Designing a minibinder against cytochrome c

The target is a class IC cytochrome c from Alphaproteobacteria.

Target sequence: MYNFYKILIFVLLLFSNASYADDSAKGKLVAEGICSICHGINGIASSAGNSALVPNLIAQNKLYLIEKLNSYKNGKIEHHQMSLIAQMLSDDDIKNVAEWYSSIEIDIITEIEPLDY

Starting binder: MIIKTEDYDFAISYEENEDGKKILLIVGFNKKSKDLPNYAAIKVIYDKNGEPEIIESSNDPELLEFLKKLALQ

Computed backbone of the complex, before any changes:
């Protein structure tokens, strides 16, 4: 009974830590390899050569990113570039890159330098 | 278009944007890398005079050099 609880606690610690950090780190590699050319490494899109609008991905909801990429990959939604990109990605790539972009924290700066009155 | 080979997959898009510029996008995936994703991408933006602007991203430097040869011949 004592050894069983030690094994259970050890397993829980391993799964919790490894899953979270590993997904984001692998996601950054996918983003560096392919996504950043349009969306930026931090999900702030470059406008250079883009067809219409390339969305920012910074701090986007993870499940939204996964659902959108899967929709491109399976042909539910078509886009002349994202359909090709999504077909290149594995299911693990999709999960991992969604974790990378969704895990980026942003803050709002509401105070600006006063104008001369 | 997707091109599949034994060791590499490629996605190629060549289209005109709203500004009338031609955009060549090539993405490559190294299938020999089993532990980490190995991708490269190159985007070539041609102005109306045909002059190229080149944007690159990669976590596989050798694959990127191959994509540059394909795109710029």
């Amino acid at each position: 009974m004592y050894n069983f609880y030690k094994i259970l606690i050890f397993v829980l610690l391993l799964f919790s830590n490894a899953s979270y950090a590993d997904d984001s780190a692998k996601g950054k590699l996918v983003a560096e390899g392919i996504c950043s050319i349009c969306h930026g490494i931090n999900g702030i899109a470059s406008s250079a050569g883009n067809s219409a609008l390339v969305p920012n991905l910074i701090a986007q909801n993870k499940l939204y990113l996964i659902e959108k990429l899967n929709s491109y990959k399976n042909g539910k939604i078509e886009h002349h570039q994202m359909s090709l990109i999504a077909q290149m990605l594995s299911d693990d790539d999709i999960k991992n890159v969604a974790e990378w972009y969704s895990s980026i924290e942003i803050d709002i700066i509401t105070e600006i330098e006063p104008l001369d009155y | 278009m997707i091109i599949k080979t034994e060791d590499y997959d490629f996605a190629i898009s060549y289209e005109e944007n709203e500004d009338g510029k031609k955009i060549l996008l090539i993405v490559g995936f190294n299938k020999k890398s089993k532990d980490l994703p190995n991708y490269a991408a190159i985007k070539v933006i041609y102005d109306k005079n045909g002059e190229p602007e080149i944007i690159e991203s990669s976590n596989d430097p050798e694959l990127l050099e191959f994509l540059k040869k394909l795109a710029l011949q």

All structures and binding outcomes here are computational predictions, and none has been measured.

1. The first trial, N17->S, leaves predicted binding about the same. On binder strand 2, N17 only grazes target G49 and N50, and serine makes similarly faint contact with target N50 and S51. Swapping one small polar side chain for another at this fringe seems to matter little. The starting design is kept.

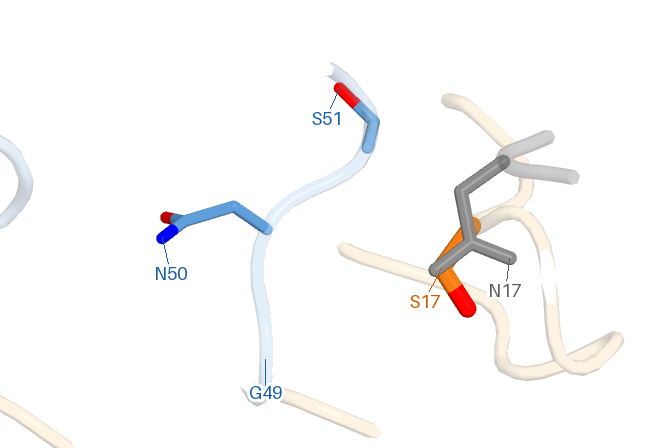
N17->S, with the old side chain in gray, the new one in orange, and target G49, N50 and S51 in blue. These views use one predicted model apiece and draw its polar contacts as dashes; the text counts only contacts that most of the models share.

2. Together, S57->L and N59->L bring a large predicted loss. Binder S57, on strand 5, and N59, in a loop, originally hydrogen-bond to the backbone of target G33 and L29, respectively. Leucine side chains cannot make these bonds, which may be why the variant has no reliable placement on the target. The effects of the two substitutions cannot be separated, and both are dropped.

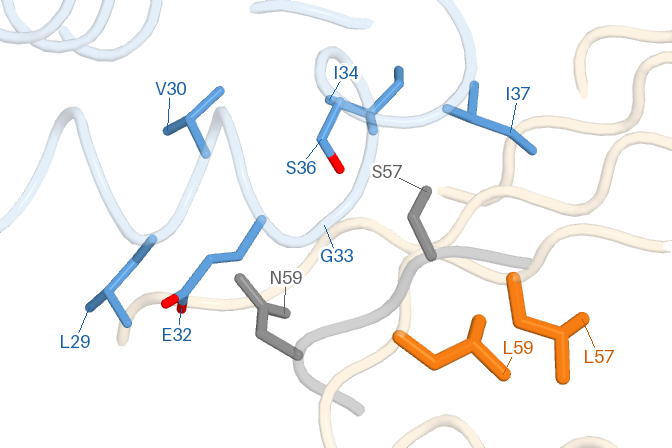
S57->L and N59->L laid onto the earlier design's pose, near target L29, E32, G33 and I37.

3. With A11->I, the design is predicted to bind far worse. Binder A11, on strand 2, rests its methyl group against target M88. A bulkier, branched residue may be hard to fit among the present neighbors, but the variant's binding geometry is too uncertain to confirm that. Alanine stays.

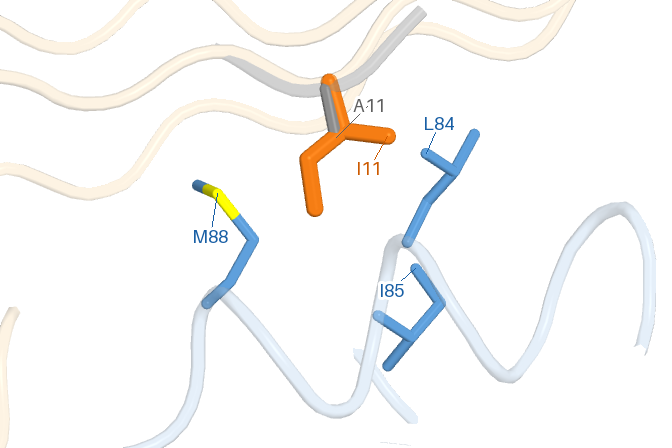
A11->I superposed on the earlier design's pose, with target L84, I85 and M88.

4. The V27->Y variant is expected to be a much weaker binder. From strand 3, binder V27 contacts the hydrophobic target residues I34 and I85. No dependable bound arrangement emerges with tyrosine, plausibly because its ring needs more room than this patch offers. The substitution is discarded.

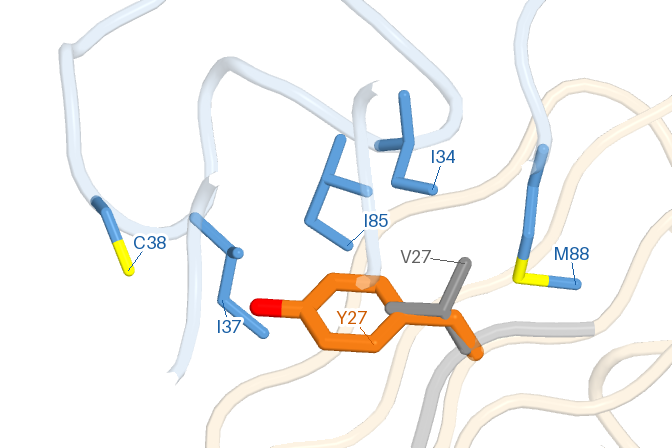
V27->Y among target I34, I37, C38, I85 and M88.

5. A41->V gives a large predicted loss. Binder A41, on strand 4, lies against target I37. Valine adds just two methyl groups, yet the binder can no longer be placed with confidence. The likely reading is that the strand runs too close to the target for a branched side chain, and A41 remains.

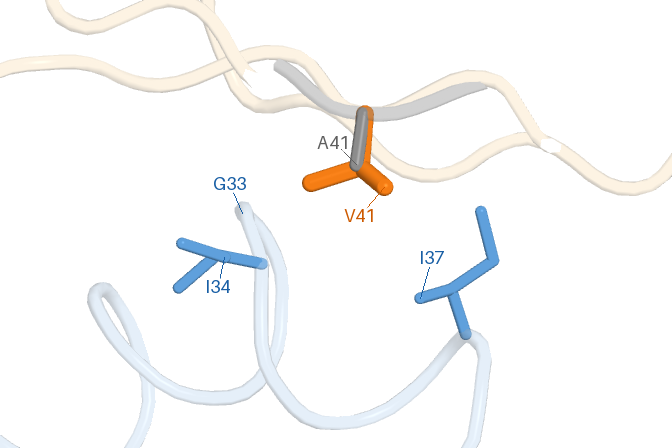
A41->V laid onto the earlier design's pose, beside target G33, I34 and I37.

6. After I2->Y, the binder is predicted to bind worse. Its I2, on strand 1, contacts target L84 and Q87, whereas the tyrosine meets target G33 in a different binding orientation. This suggests that the larger aromatic residue does not simply stand in for isoleucine against that helix. The starting sequence is still the best design so far.

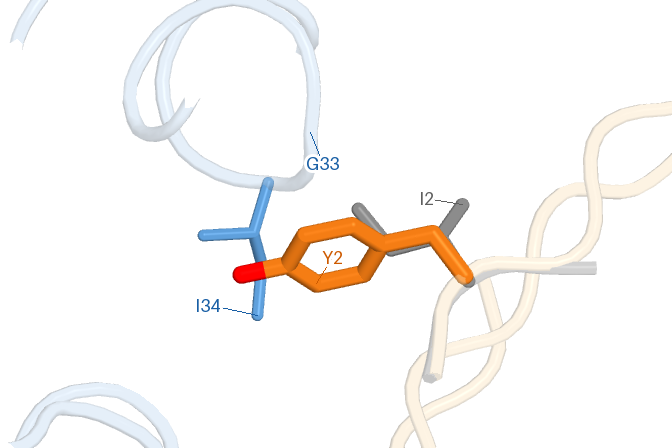
I2->Y with the old binder laid onto the new pose, near target G33 and I34.

7. F29->R produces a predicted gain. On binder strand 3, phenylalanine hardly reaches target M88, while arginine both packs against it and hydrogen-bonds to its backbone. A long, flexible stem ending in hydrogen-bond donors appears to suit a spot offering both a methionine side chain and a backbone carbonyl. Although binder K43 loses its bond to the backbone of target A48, this becomes the best design so far.

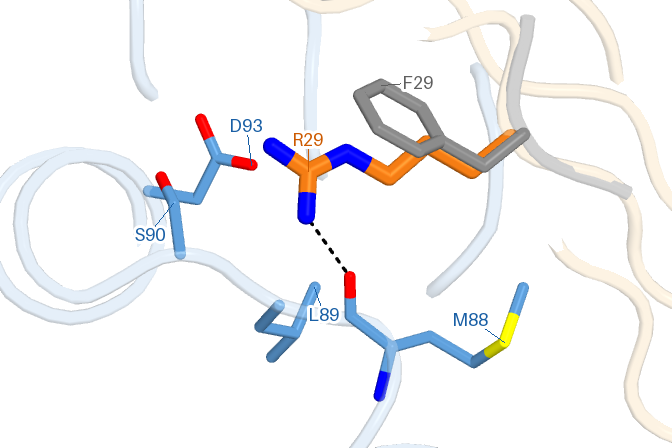
F29->R beside target M88, L89, S90 and D93.

8. Adding S57->Y results in a predicted loss. On strand 5, tyrosine trades serine's hydrogen bond to the target G33 backbone for packing against target I37. Binder S58 also loses its backbone-to-backbone bond with target E32. Binder E15 gains a bond to target Q81 and binder R29 reaches target S90, but these apparently do not make up for loosening strand 5. Serine is retained.

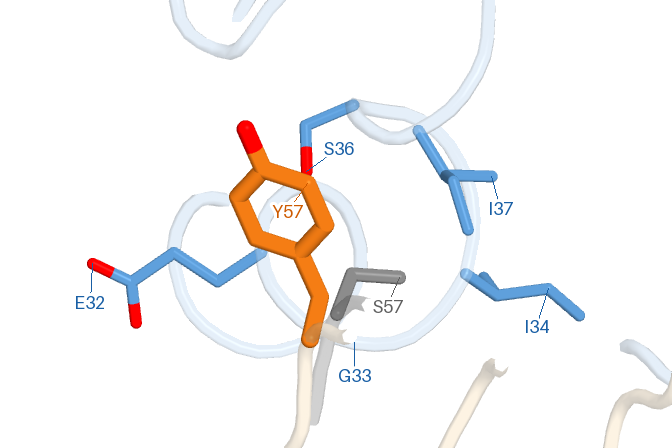
S57->Y with target E32, G33, I34, S36 and I37.

9. I55->L makes no appreciable difference to predicted binding. Either side chain on binder strand 5 leans against target I37. The two have the same size and similar hydrophobicity, so this contact seems indifferent to where the chain branches. The substitution is not carried forward.

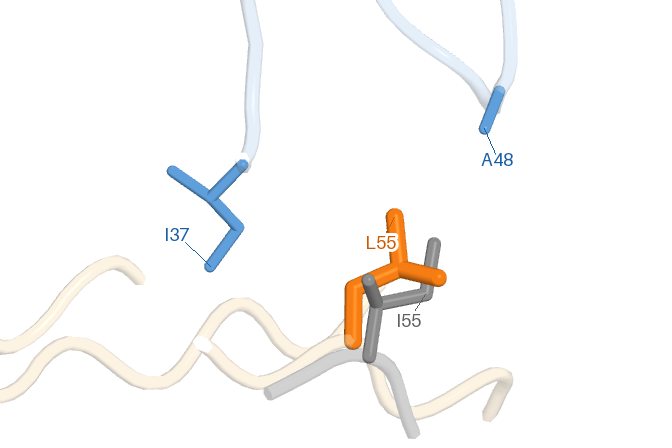
I55->L next to target I37 and A48.

10. Predicted binding holds level with P37->K. The binder's loop proline sits against target L29 and V30, while lysine finds no lasting partner. Meanwhile, binder L36 picks up target K26 and binder N59 picks up target G33, which may offset the missing contacts. The best design so far keeps its proline.

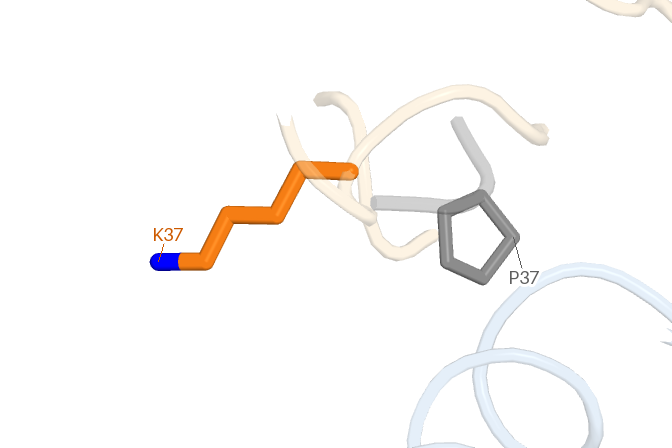
P37->K with the old binder laid onto the new pose, and no target residue near enough to draw.

11. With N38->K, the design is expected to be a stronger binder. Neither residue at this strand 4 position touches the target consistently, so the contacts do not explain the result. The added positive charge might help at longer range, but that is conjecture. K38 joins R29 in the best design so far.

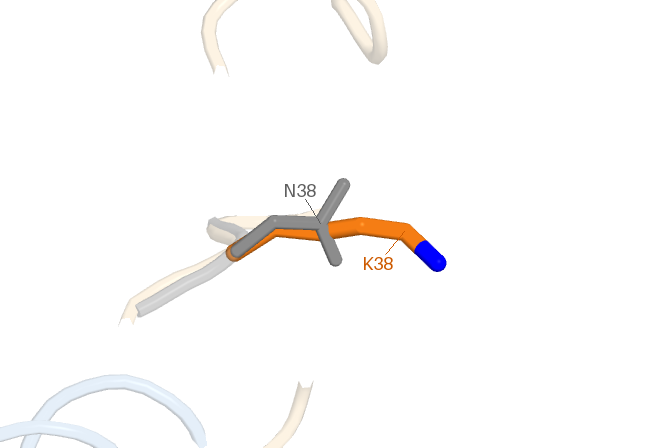
N38->K, with no target residue close enough to be shown.

12. The L25->W variant is predicted to bind worse. Binder L25, on strand 3, only brushes target I37, Q81 and I85, whereas tryptophan packs against target Q81, L84 and I85. The hydrogen bonds nearby also rearrange. Binder S57 switches from target G33 to E32 and S36, binder A41 gains a backbone bond to target G33, and binder S58 loses its backbone bond to target E32. The large ring may buy its contacts by shifting the sheet out of a more favorable position. Leucine stays.

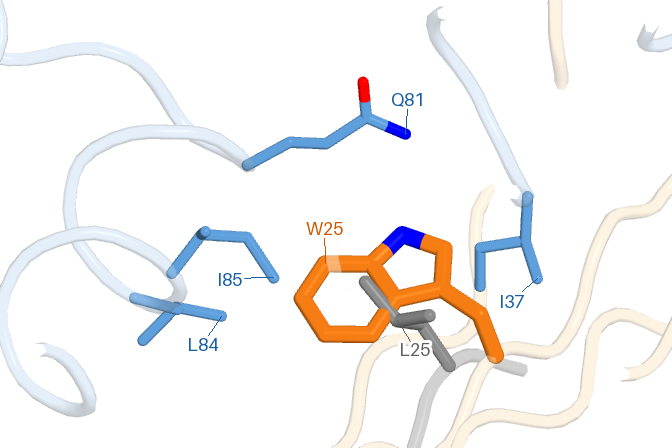
L25->W among target I37, Q81, L84 and I85.

13. Combining A11->I with K43->I leads to a predicted loss. This time binder I11, on strand 2, does find a place, against target L84, I85 and M88. However, binder D9 loses contact with target M88, and binder Y39 exchanges its bond to that residue's backbone for packing. On strand 4, I43 still touches target I37 but cannot reproduce lysine's hydrogen bond to its backbone. The lost bonds may outweigh the added packing, though either substitution could be responsible. Neither is kept.

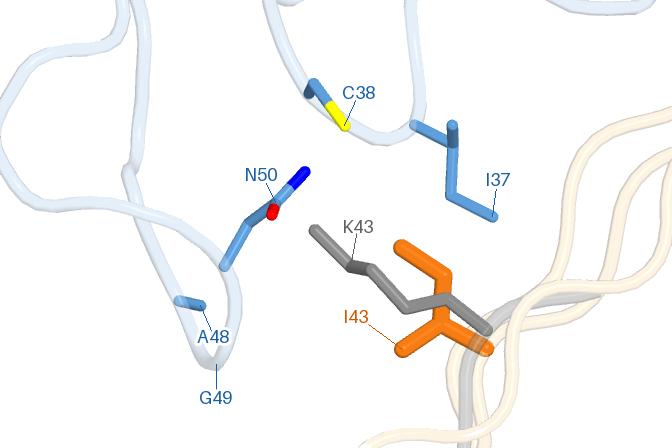
K43->I with target I37, C38, A48, G49 and N50.

14. D35->E is predicted to be about neutral. In this binder loop, aspartate skims target K26, while the glutamate variant forms a backbone hydrogen bond to it. The charge is unchanged, and a bond in a presumably exposed loop may add little because water competes for it. The design retains D35.

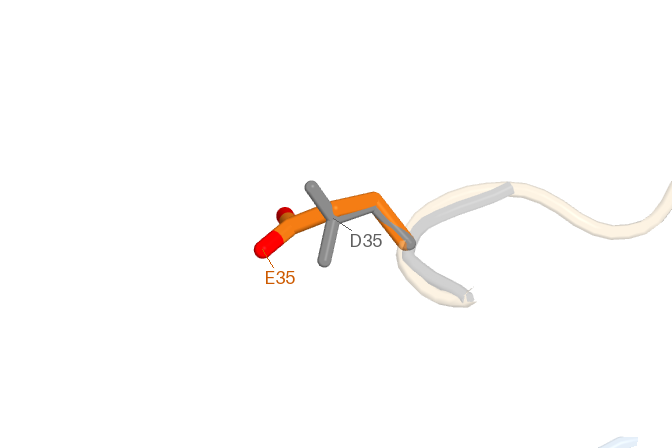
D35->E, with no target residue within drawing distance.

15. R29->L is expected to make a weaker binder. Leucine on strand 3 only just reaches target M88, giving up arginine's packing and its bond to the backbone. Binder P37 also loses contact with target L29. Since phenylalanine behaves similarly here, reach and hydrogen bonding seem more useful than hydrophobicity alone. Arginine is kept.

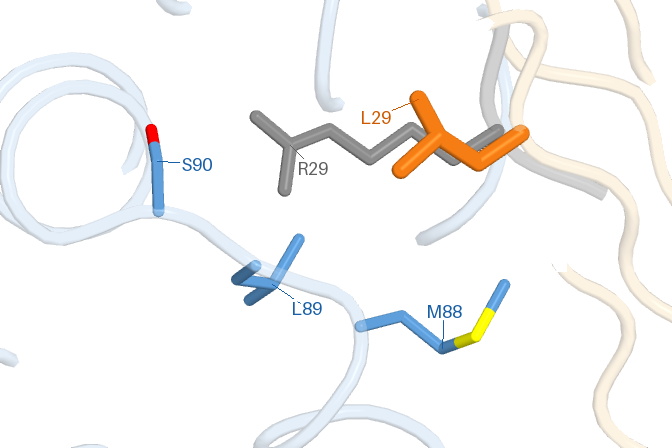
R29->L beside target M88, L89 and S90.

16. A design with both V27->A and I55->E is predicted to bind better. On strand 3, alanine keeps the contact with target I34 but lets go of M88. On strand 5, glutamate keeps target I37 but lets go of A48. Binder A11 gains target L84, while binder R29 stops packing against target M88, and hydrogen bonds from binder E15 to target H80 and binder Y39 to the target M88 backbone disappear. These mostly lost contacts do not readily explain the gain, and neither substitution can be credited alone. Both enter the best design so far.

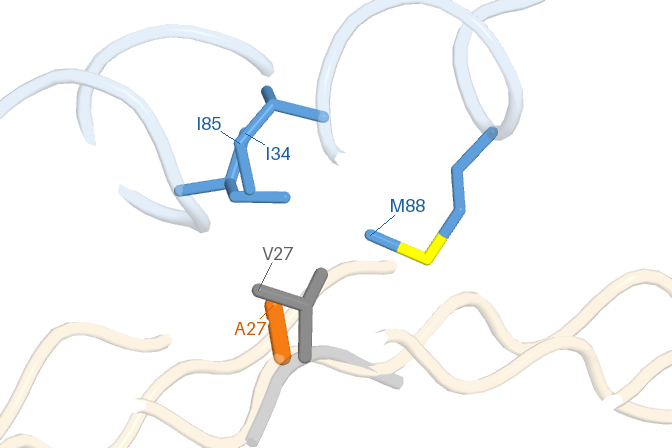
V27->A facing target I34, I85 and M88.

17. Pairing A27->I with P37->S yields a predicted loss. Isoleucine on strand 3 extends the contact from target I34 to I85 and M88, but binder A11 loses target L84 and binder S57 loses target I37. In the loop, serine gives up proline's packing against target L29 and V30 and only grazes target D93. Extra bulk may prop the sheet away from the target, or the loop may suffer from losing its rigid proline. The trial cannot distinguish these, and both substitutions are dropped.

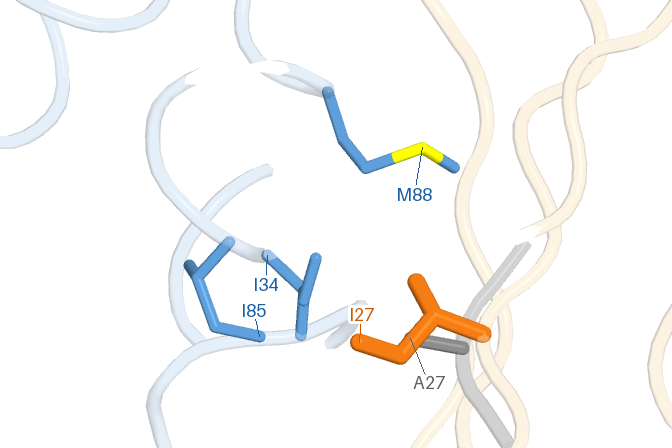
A27->I facing target I34, I85 and M88.

18. E55->D leaves predicted binding essentially unchanged. Aspartate on binder strand 5 has the same charge as glutamate and, though shorter by a methylene group, still rests against target I37. Exact side-chain length seems unimportant here, and E55 stays.

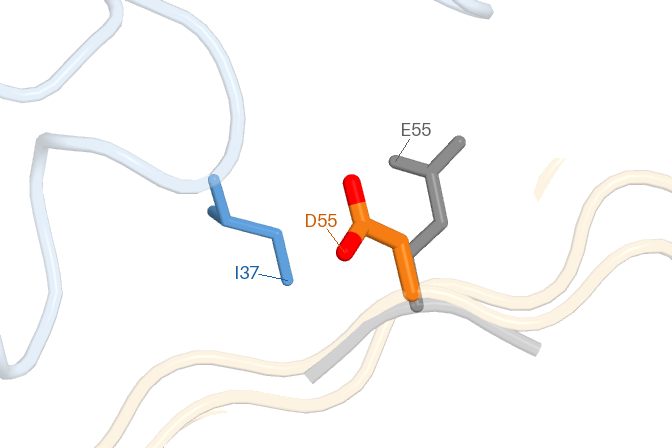
E55->D next to target I37.

The best design overall comes from trial 16. It carries V27->A, F29->R, N38->K and I55->E, has a confidently modelled interface, and is predicted to bind far better than the starting design.

Final binder: MIIKTEDYDFAISYEENEDGKKILLIAGRNKKSKDLPKYAAIKVIYDKNGEPEIEESSNDPELLEFLKKLALQ

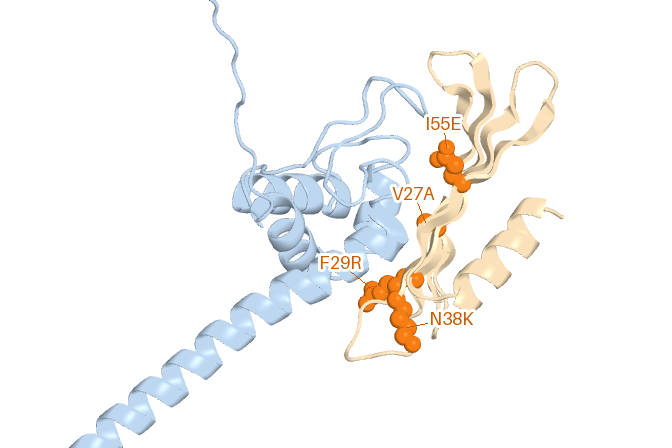
The whole final complex, with the target in pale blue, the binder in pale orange, and side chains that differ from the start as orange spheres.

For this target, the predictions favor a sheet that presents small side chains to the hydrophobic target residues I34, I37, L84 and M88. Alanine is preferred over the branched residues tried at binder positions 11 and 41. It also serves at position 27, although its benefit there is seen only together with E55. Around these, binder I2 meets target Q87, and binder Y39 lies against target V30, G33, I34 and L89 while hydrogen-bonding to D93. That tyrosine is never substituted, so its role is inferred from the structure alone.

The predictions also favor polar side chains that reach the target's backbone: binder R29 to target M88, K43 to target I37, S57 to target G33 and N59 to target L29. The backbone bond between binder S58 and target E32 accompanies them. The case is clearest for arginine at position 29, since K43 and N59 are changed only in paired substitutions. Lysine is favored at binder position 38 without any steady contact, while binder positions 17, 35, 37 and 55 tolerate the single substitutions tried.

The predictions argue against large aromatic residues at binder positions 2, 25, 27 and 57, and against replacing the backbone-binding side chains with hydrophobic ones. On this surface, extra packing tends to bring a predicted loss when it displaces hydrogen bonds to the target's backbone.